# Side-chain choices for a nanobody against a DUF3781 protein

How does a binder cover a surface where greasy side chains lie beside charges and an exposed strand edge? It has to shield the nonpolar patches from water without stranding the polar groups. This is the problem posed by our target, a DUF3781 domain-containing protein from Chryseobacterium.

Target sequence: MKKNSNTSPELIALTGKTKKEIISILGNKYSENPEGSMIYATRIFFTTKKMFIIFNDHDIVEIVYTE

Starting nanobody (VHH): QVQLVESGGGMVQPGGSLRLSCAASGFTYKSALESWVRRAPGKGPEWVSTIIRVGGSTYYADSVKGRFTISRDNAKNTLYLQMNSLKPEDTALYYCARLDRDDDRAEPVLYWGQGTQVTVSS

All structures and binding effects here are predicted by computation, not measured in a laboratory. Numbering runs sequentially along each chain, without an antibody scheme. Each mutant carries one binder substitution and is compared with the reference, the best design so far, initially the starting nanobody.

## 1. A32L

Q: Ala32 in the binder's CDR1 rests against target Ile25. What does a longer nonpolar side chain do?

A: Predicted affinity is higher, and A32L enters the reference. Leu32 meets target Leu26, probably covering this greasy patch better. Elsewhere, binder Asp102 gains a salt bridge to target Arg43 while binder Arg101 loses some contacts, so the effect may not be purely local.

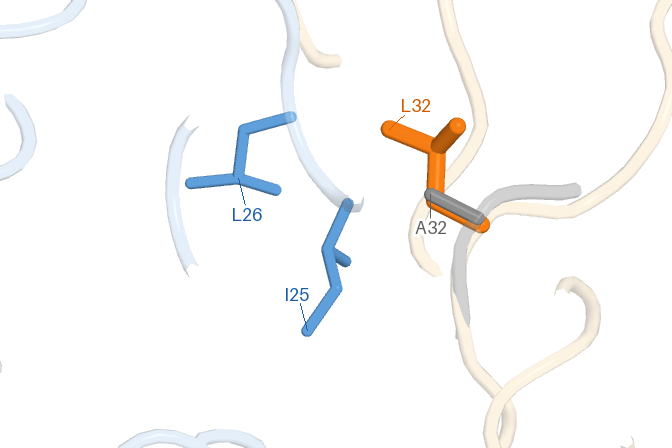
A32L, with the old side chain gray, the new one orange, and target Ile25 and Leu26 blue. In every panel, a dashed line is a polar contact in that particular model; some don't hold up in repeat predictions, and the text doesn't count them.

## 2. I52Y

Q: Ile52 in CDR2 also touches target Ile25. How does tyrosine compare?

A: It is predicted to be neutral, so isoleucine stays. Tyr52 hydrogen-bonds to the backbone of target Ala13, but binder Ser35 lets go of target Glu10, perhaps cancelling the benefit.

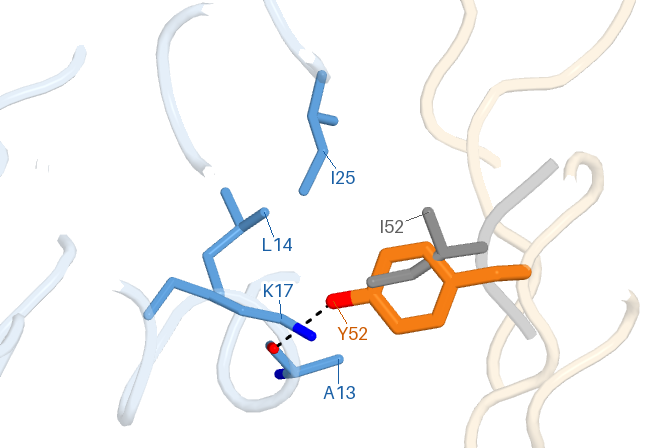
I52Y with target Ala13, Leu14, Lys17 and Ile25.

## 3. G55D

Q: Gly55 in CDR2 has no lasting contact with the target. Does aspartate change anything?

A: The mutant comes out ahead in the prediction and becomes the reference. Asp55 has no stable partner either. Binder Leu33 now touches target Leu11, but the contacts offer no direct explanation.

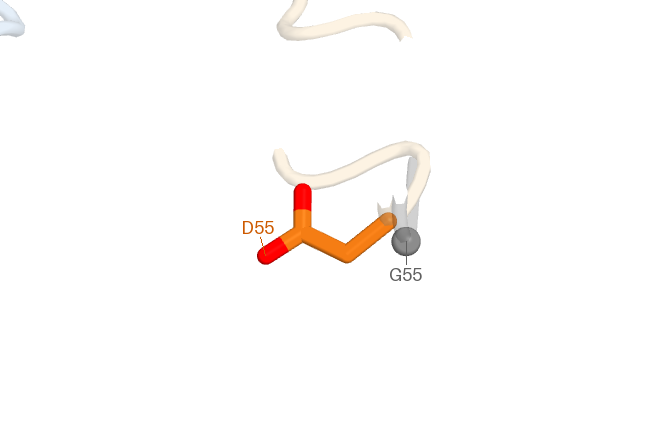
G55D, with no target residue near enough to draw.

## 4. S35Y

Q: Ser35 in CDR1 sits against target Glu10 and hydrogen-bonds to its backbone. What if tyrosine supplies the hydroxyl?

A: The predicted loss is large, and serine stays. The complex cannot be modelled reliably, so we can only suspect that the ring is too bulky.

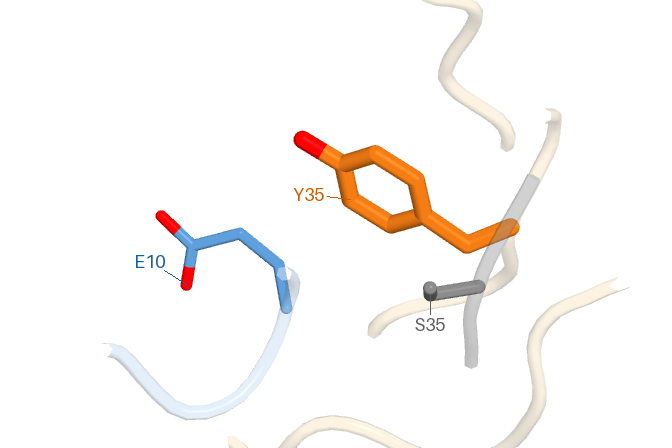
S35Y with target Glu10.

## 5. A97Y

Q: Ala97 in CDR3 also lies against target Glu10. How does tyrosine fare here?

A: It falls far behind in the prediction. Tyr97 still touches the glutamate, but binder Trp112 loses that contact and meets target Phe45, which suggests crowding.

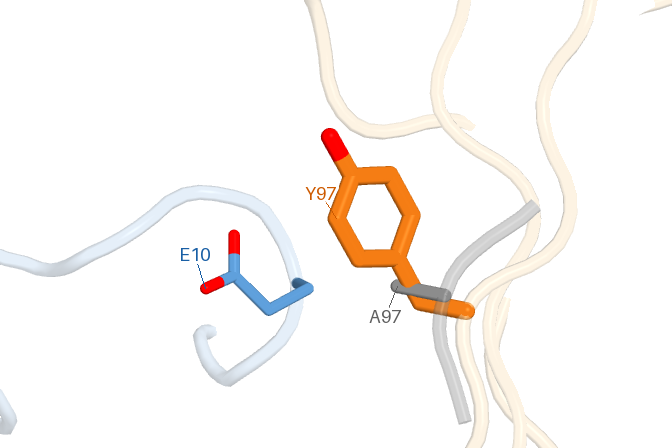
A97Y with target Glu10.

## 6. L110Y

Q: Leu110 in CDR3 contacts target Glu10 and Ile44 and pairs its backbone with target Arg43. What follows from a tyrosine?

A: Predicted affinity is much lower. Tyr110 keeps those contacts, adds target Leu11, Thr42 and Met51, and hydrogen-bonds to target Thr66. These contacts do not explain the loss, though burying a larger, more polar group may be costly.

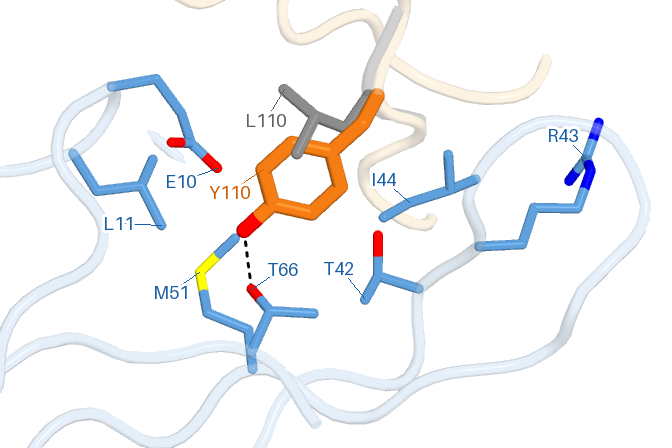
L110Y with target Glu10, Leu11, Thr42, Arg43, Ile44, Met51 and Thr66.

## 7. L32D

Q: In the current reference, binder Leu32 only grazes target Ile25 and Leu26. What happens with aspartate?

A: It is predicted to be strongly deleterious, and leucine stays. Asp32 lies against target Ile25, probably shedding water without finding a countercharge. The order of leucine, then alanine, then aspartate fits a preference for hydrophobicity.

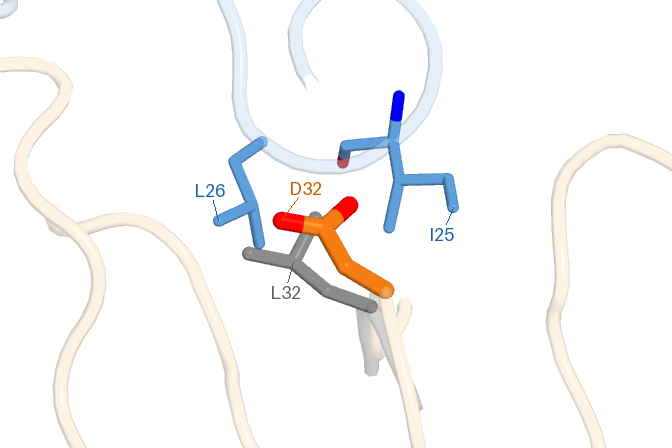
L32D with target Ile25 and Leu26.

## 8. A97R

Q: Binder Ala97 touches the acidic target Glu10. What does arginine do there?

A: It brings a large predicted loss. Arg97 forms a salt bridge with the glutamate, but binder Trp112 again trades that residue for target Phe45. Tyrosine and arginine differ chemically yet behave alike, pointing to size as the likely limit.

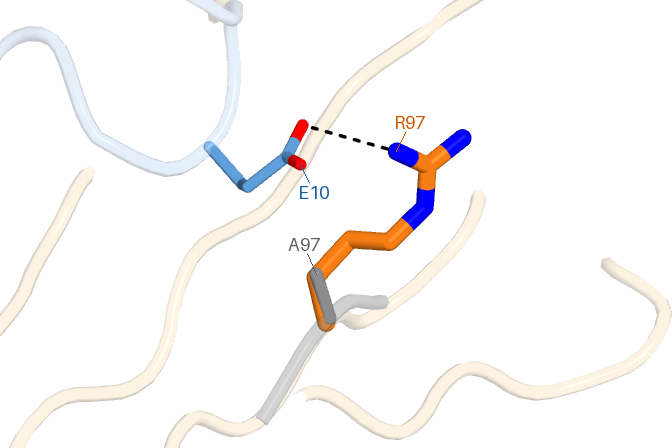
A97R with target Glu10.

## 9. D102W

Q: Asp102 in CDR3 forms a salt bridge with target Arg43. How does tryptophan compare?

A: The mutant comes out far behind in the prediction, so aspartate stays. Trp102 finds no consistent partner. A charge pair has probably been exchanged for an exposed greasy ring.

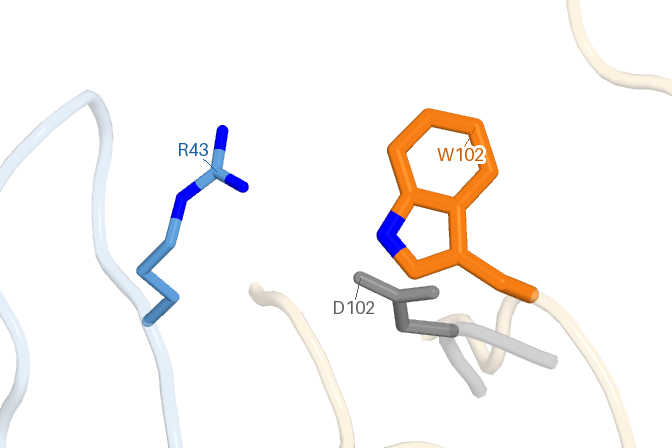
D102W with target Arg43.

## 10. P108L

Q: Pro108 in CDR3 leans on target Tyr40 and shares a backbone hydrogen bond with target Arg43. What does leucine do?

A: It gives a predicted gain, and P108L joins the reference. Leu108 keeps those contacts, reaches target Leu26, Thr42 and Met51, and adds backbone pairing with target Ala41. Binder Val54 also meets target Ile25. Leucine has the backbone NH that proline lacks, so better strand pairing may contribute alongside packing.

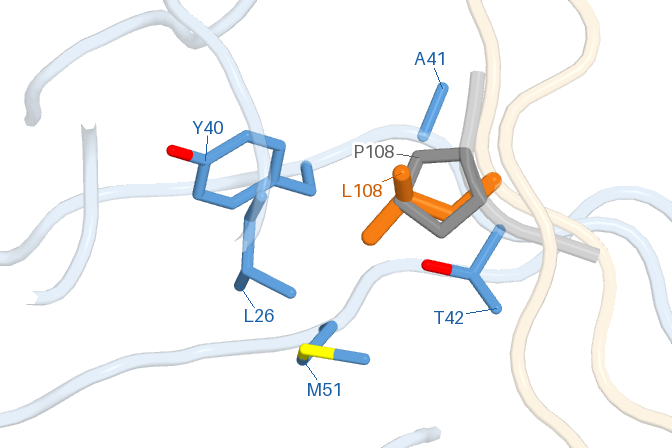
P108L with target Leu26, Tyr40, Ala41, Thr42 and Met51.

## 11. Y29F

Q: Tyr29 in CDR1 makes no persistent target contact. Does removing its hydroxyl matter?

A: Predicted affinity is about the same, and the reference stands. Phe29 is equally unengaged, presumably leaving the interface undisturbed.

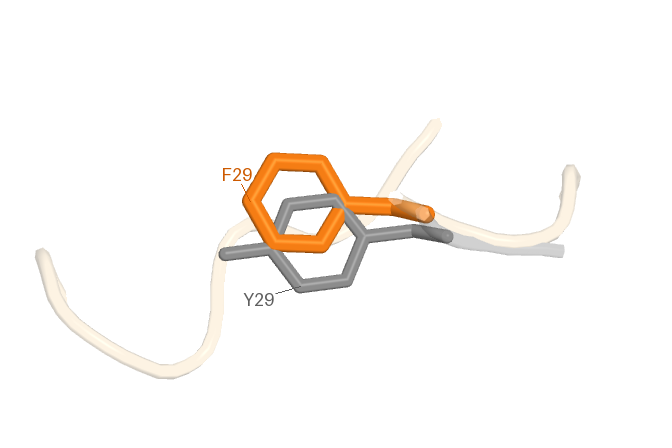
Y29F, with no target residue near enough to draw.

## 12. E107D

Q: Glu107 in CDR3 lies against target Ala41 and Arg43. What if the acid is shorter?

A: The mutant draws level in the prediction and is not kept. Asp107 adds a salt bridge to target Arg43, but binder Ala97 and Trp112 each lose some packing, which may offset it.

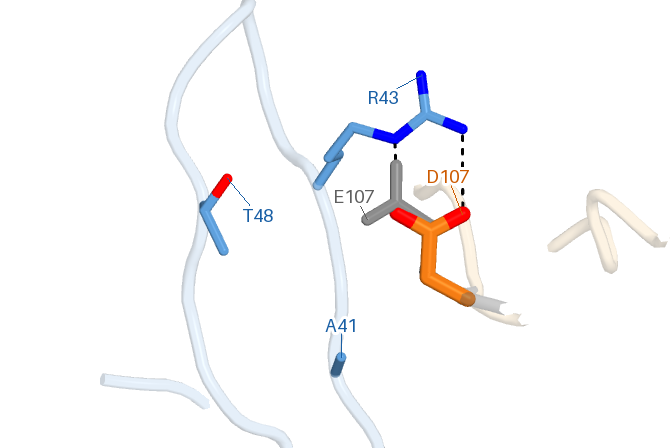
E107D with target Ala41, Arg43 and Thr48.

## 13. S31P

Q: Ser31 in CDR1 has no regular partner on the target. What does a rigid proline do?

A: It is predicted to be neutral, and serine stays. Pro31 has no partner either, and the loop apparently tolerates it. Binder Glu107 gains a hydrogen bond to target Thr48 without evident benefit.

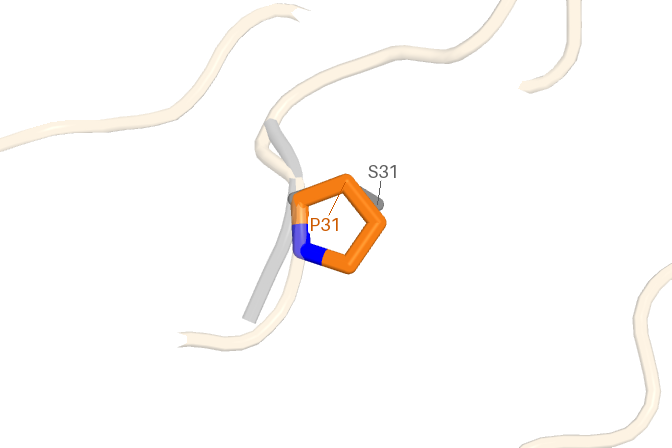
S31P, with no target residue near enough to draw.

## 14. R101L

Q: Arg101 in CDR3 hydrogen-bonds to the backbone of target Leu26. How does leucine fare?

A: Predicted affinity hardly moves, leaving the reference unchanged. Leu101 disengages, while binder Ala106 and Glu107 reach target Lys29 and Thr48, respectively. The lost bond may be worth little, or these contacts may compensate.

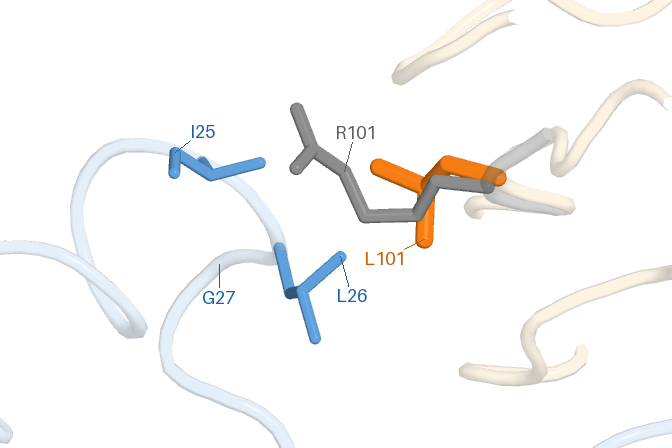
R101L with target Ile25, Leu26 and Gly27.

## 15. V109K

Q: Val109 in CDR3 rests on target Arg43. What happens with lysine beside that arginine?

A: There is no clear predicted gain or loss, and valine stays. Lys109 keeps the contact, perhaps using its hydrocarbon stem while its charge points into water.

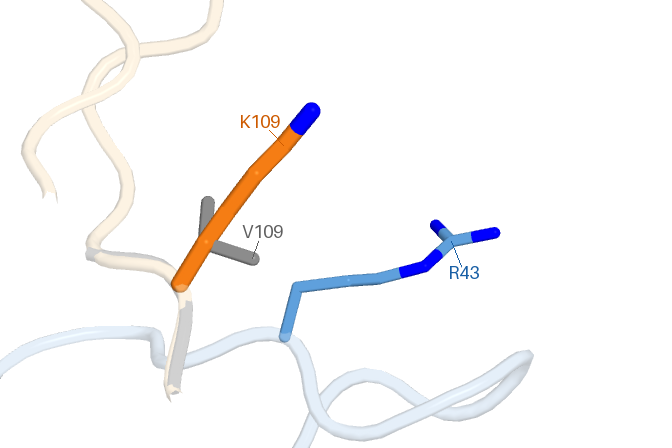
V109K with target Arg43.

## 16. Y59E

Q: Tyr59 in CDR2 touches target Ala13 and hydrogen-bonds to target Lys17. What does glutamate do?

A: The prediction is essentially a tie, so tyrosine remains. Glu59 forms salt bridges with target Lys2 and Lys17, but these may only just repay the cost of displacing water.

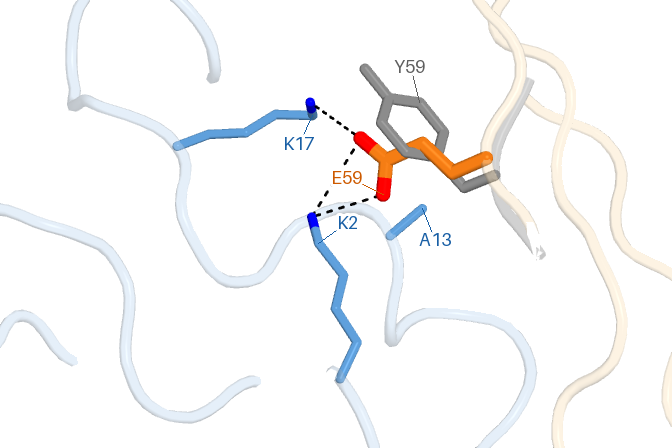
Y59E with target Lys2, Ala13 and Lys17.

## 17. L108Q

Q: Binder Leu108 contacts target Leu26, Tyr40, Thr42 and Met51 and pairs with the target strand. How does polar glutamine compare?

A: It is predicted to be neutral, and leucine is retained. Gln108 loses target Leu26, hydrogen-bonds to target Thr42 and preserves the backbone pairing. Leucine's advantage over proline may therefore owe more to its backbone and reach than to its greasiness.

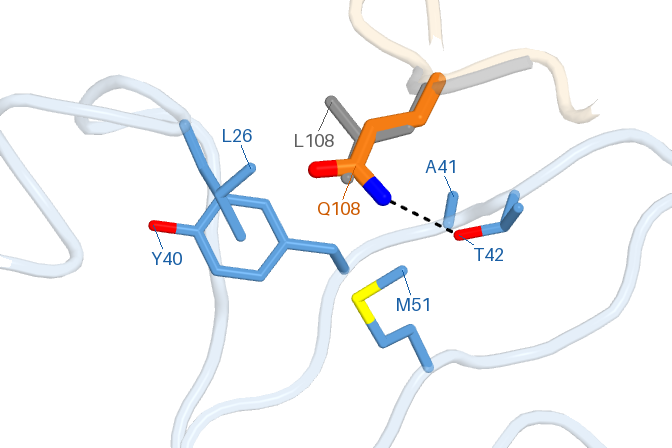
L108Q with target Leu26, Tyr40, Ala41, Thr42 and Met51.

## What this target wants

The best design carries A32L, G55D and P108L. Its predicted affinity is much higher than that of the starting nanobody, and its interface is modelled with confidence.

Final sequence: QVQLVESGGGMVQPGGSLRLSCAASGFTYKSLLESWVRRAPGKGPEWVSTIIRVDGSTYYADSVKGRFTISRDNAKNTLYLQMNSLKPEDTALYYCARLDRDDDRAELVLYWGQGTQVTVSS

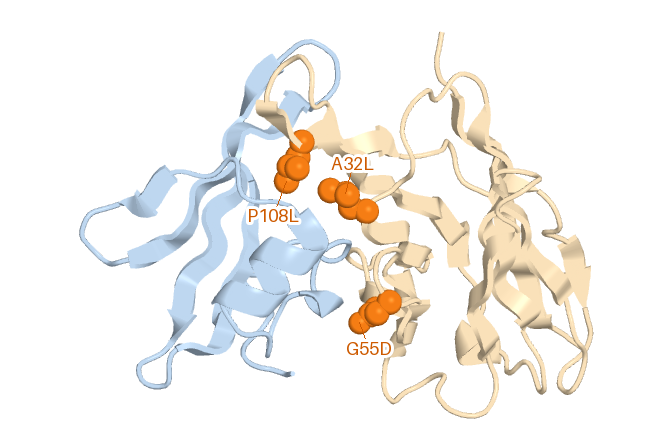
The final complex, with the target pale blue, the binder pale orange, and side chains that differ from the start as orange spheres.

The predictions favor a CDR3 that pairs with the target strand at Ala41 and Arg43 through binder positions 108 and 110. Leucine or glutamine suits 108, while leucine is much preferred to tyrosine at 110. Around target Glu10, they favor keeping binder Ser35 and Ala97 small, with binder Trp112 packed alongside. Framework Val37, Pro45 and Trp47 cover target Pro9, though no mutant tests them.

Near target Ile25 and Leu26, binder position 32 does best with nonpolar leucine. Aspartate is favored over glycine at binder position 55, for unclear reasons, and over tryptophan at 102, although that salt bridge is absent from the final model. Binder positions 29, 31, 52, 59, 101, 107 and 109 each tolerate the alternative tried.

Above all, the predictions argue against adding bulk around target Glu10 or placing an acid against the greasy patch. An extra salt bridge or hydrogen bond does not by itself bring a predicted gain.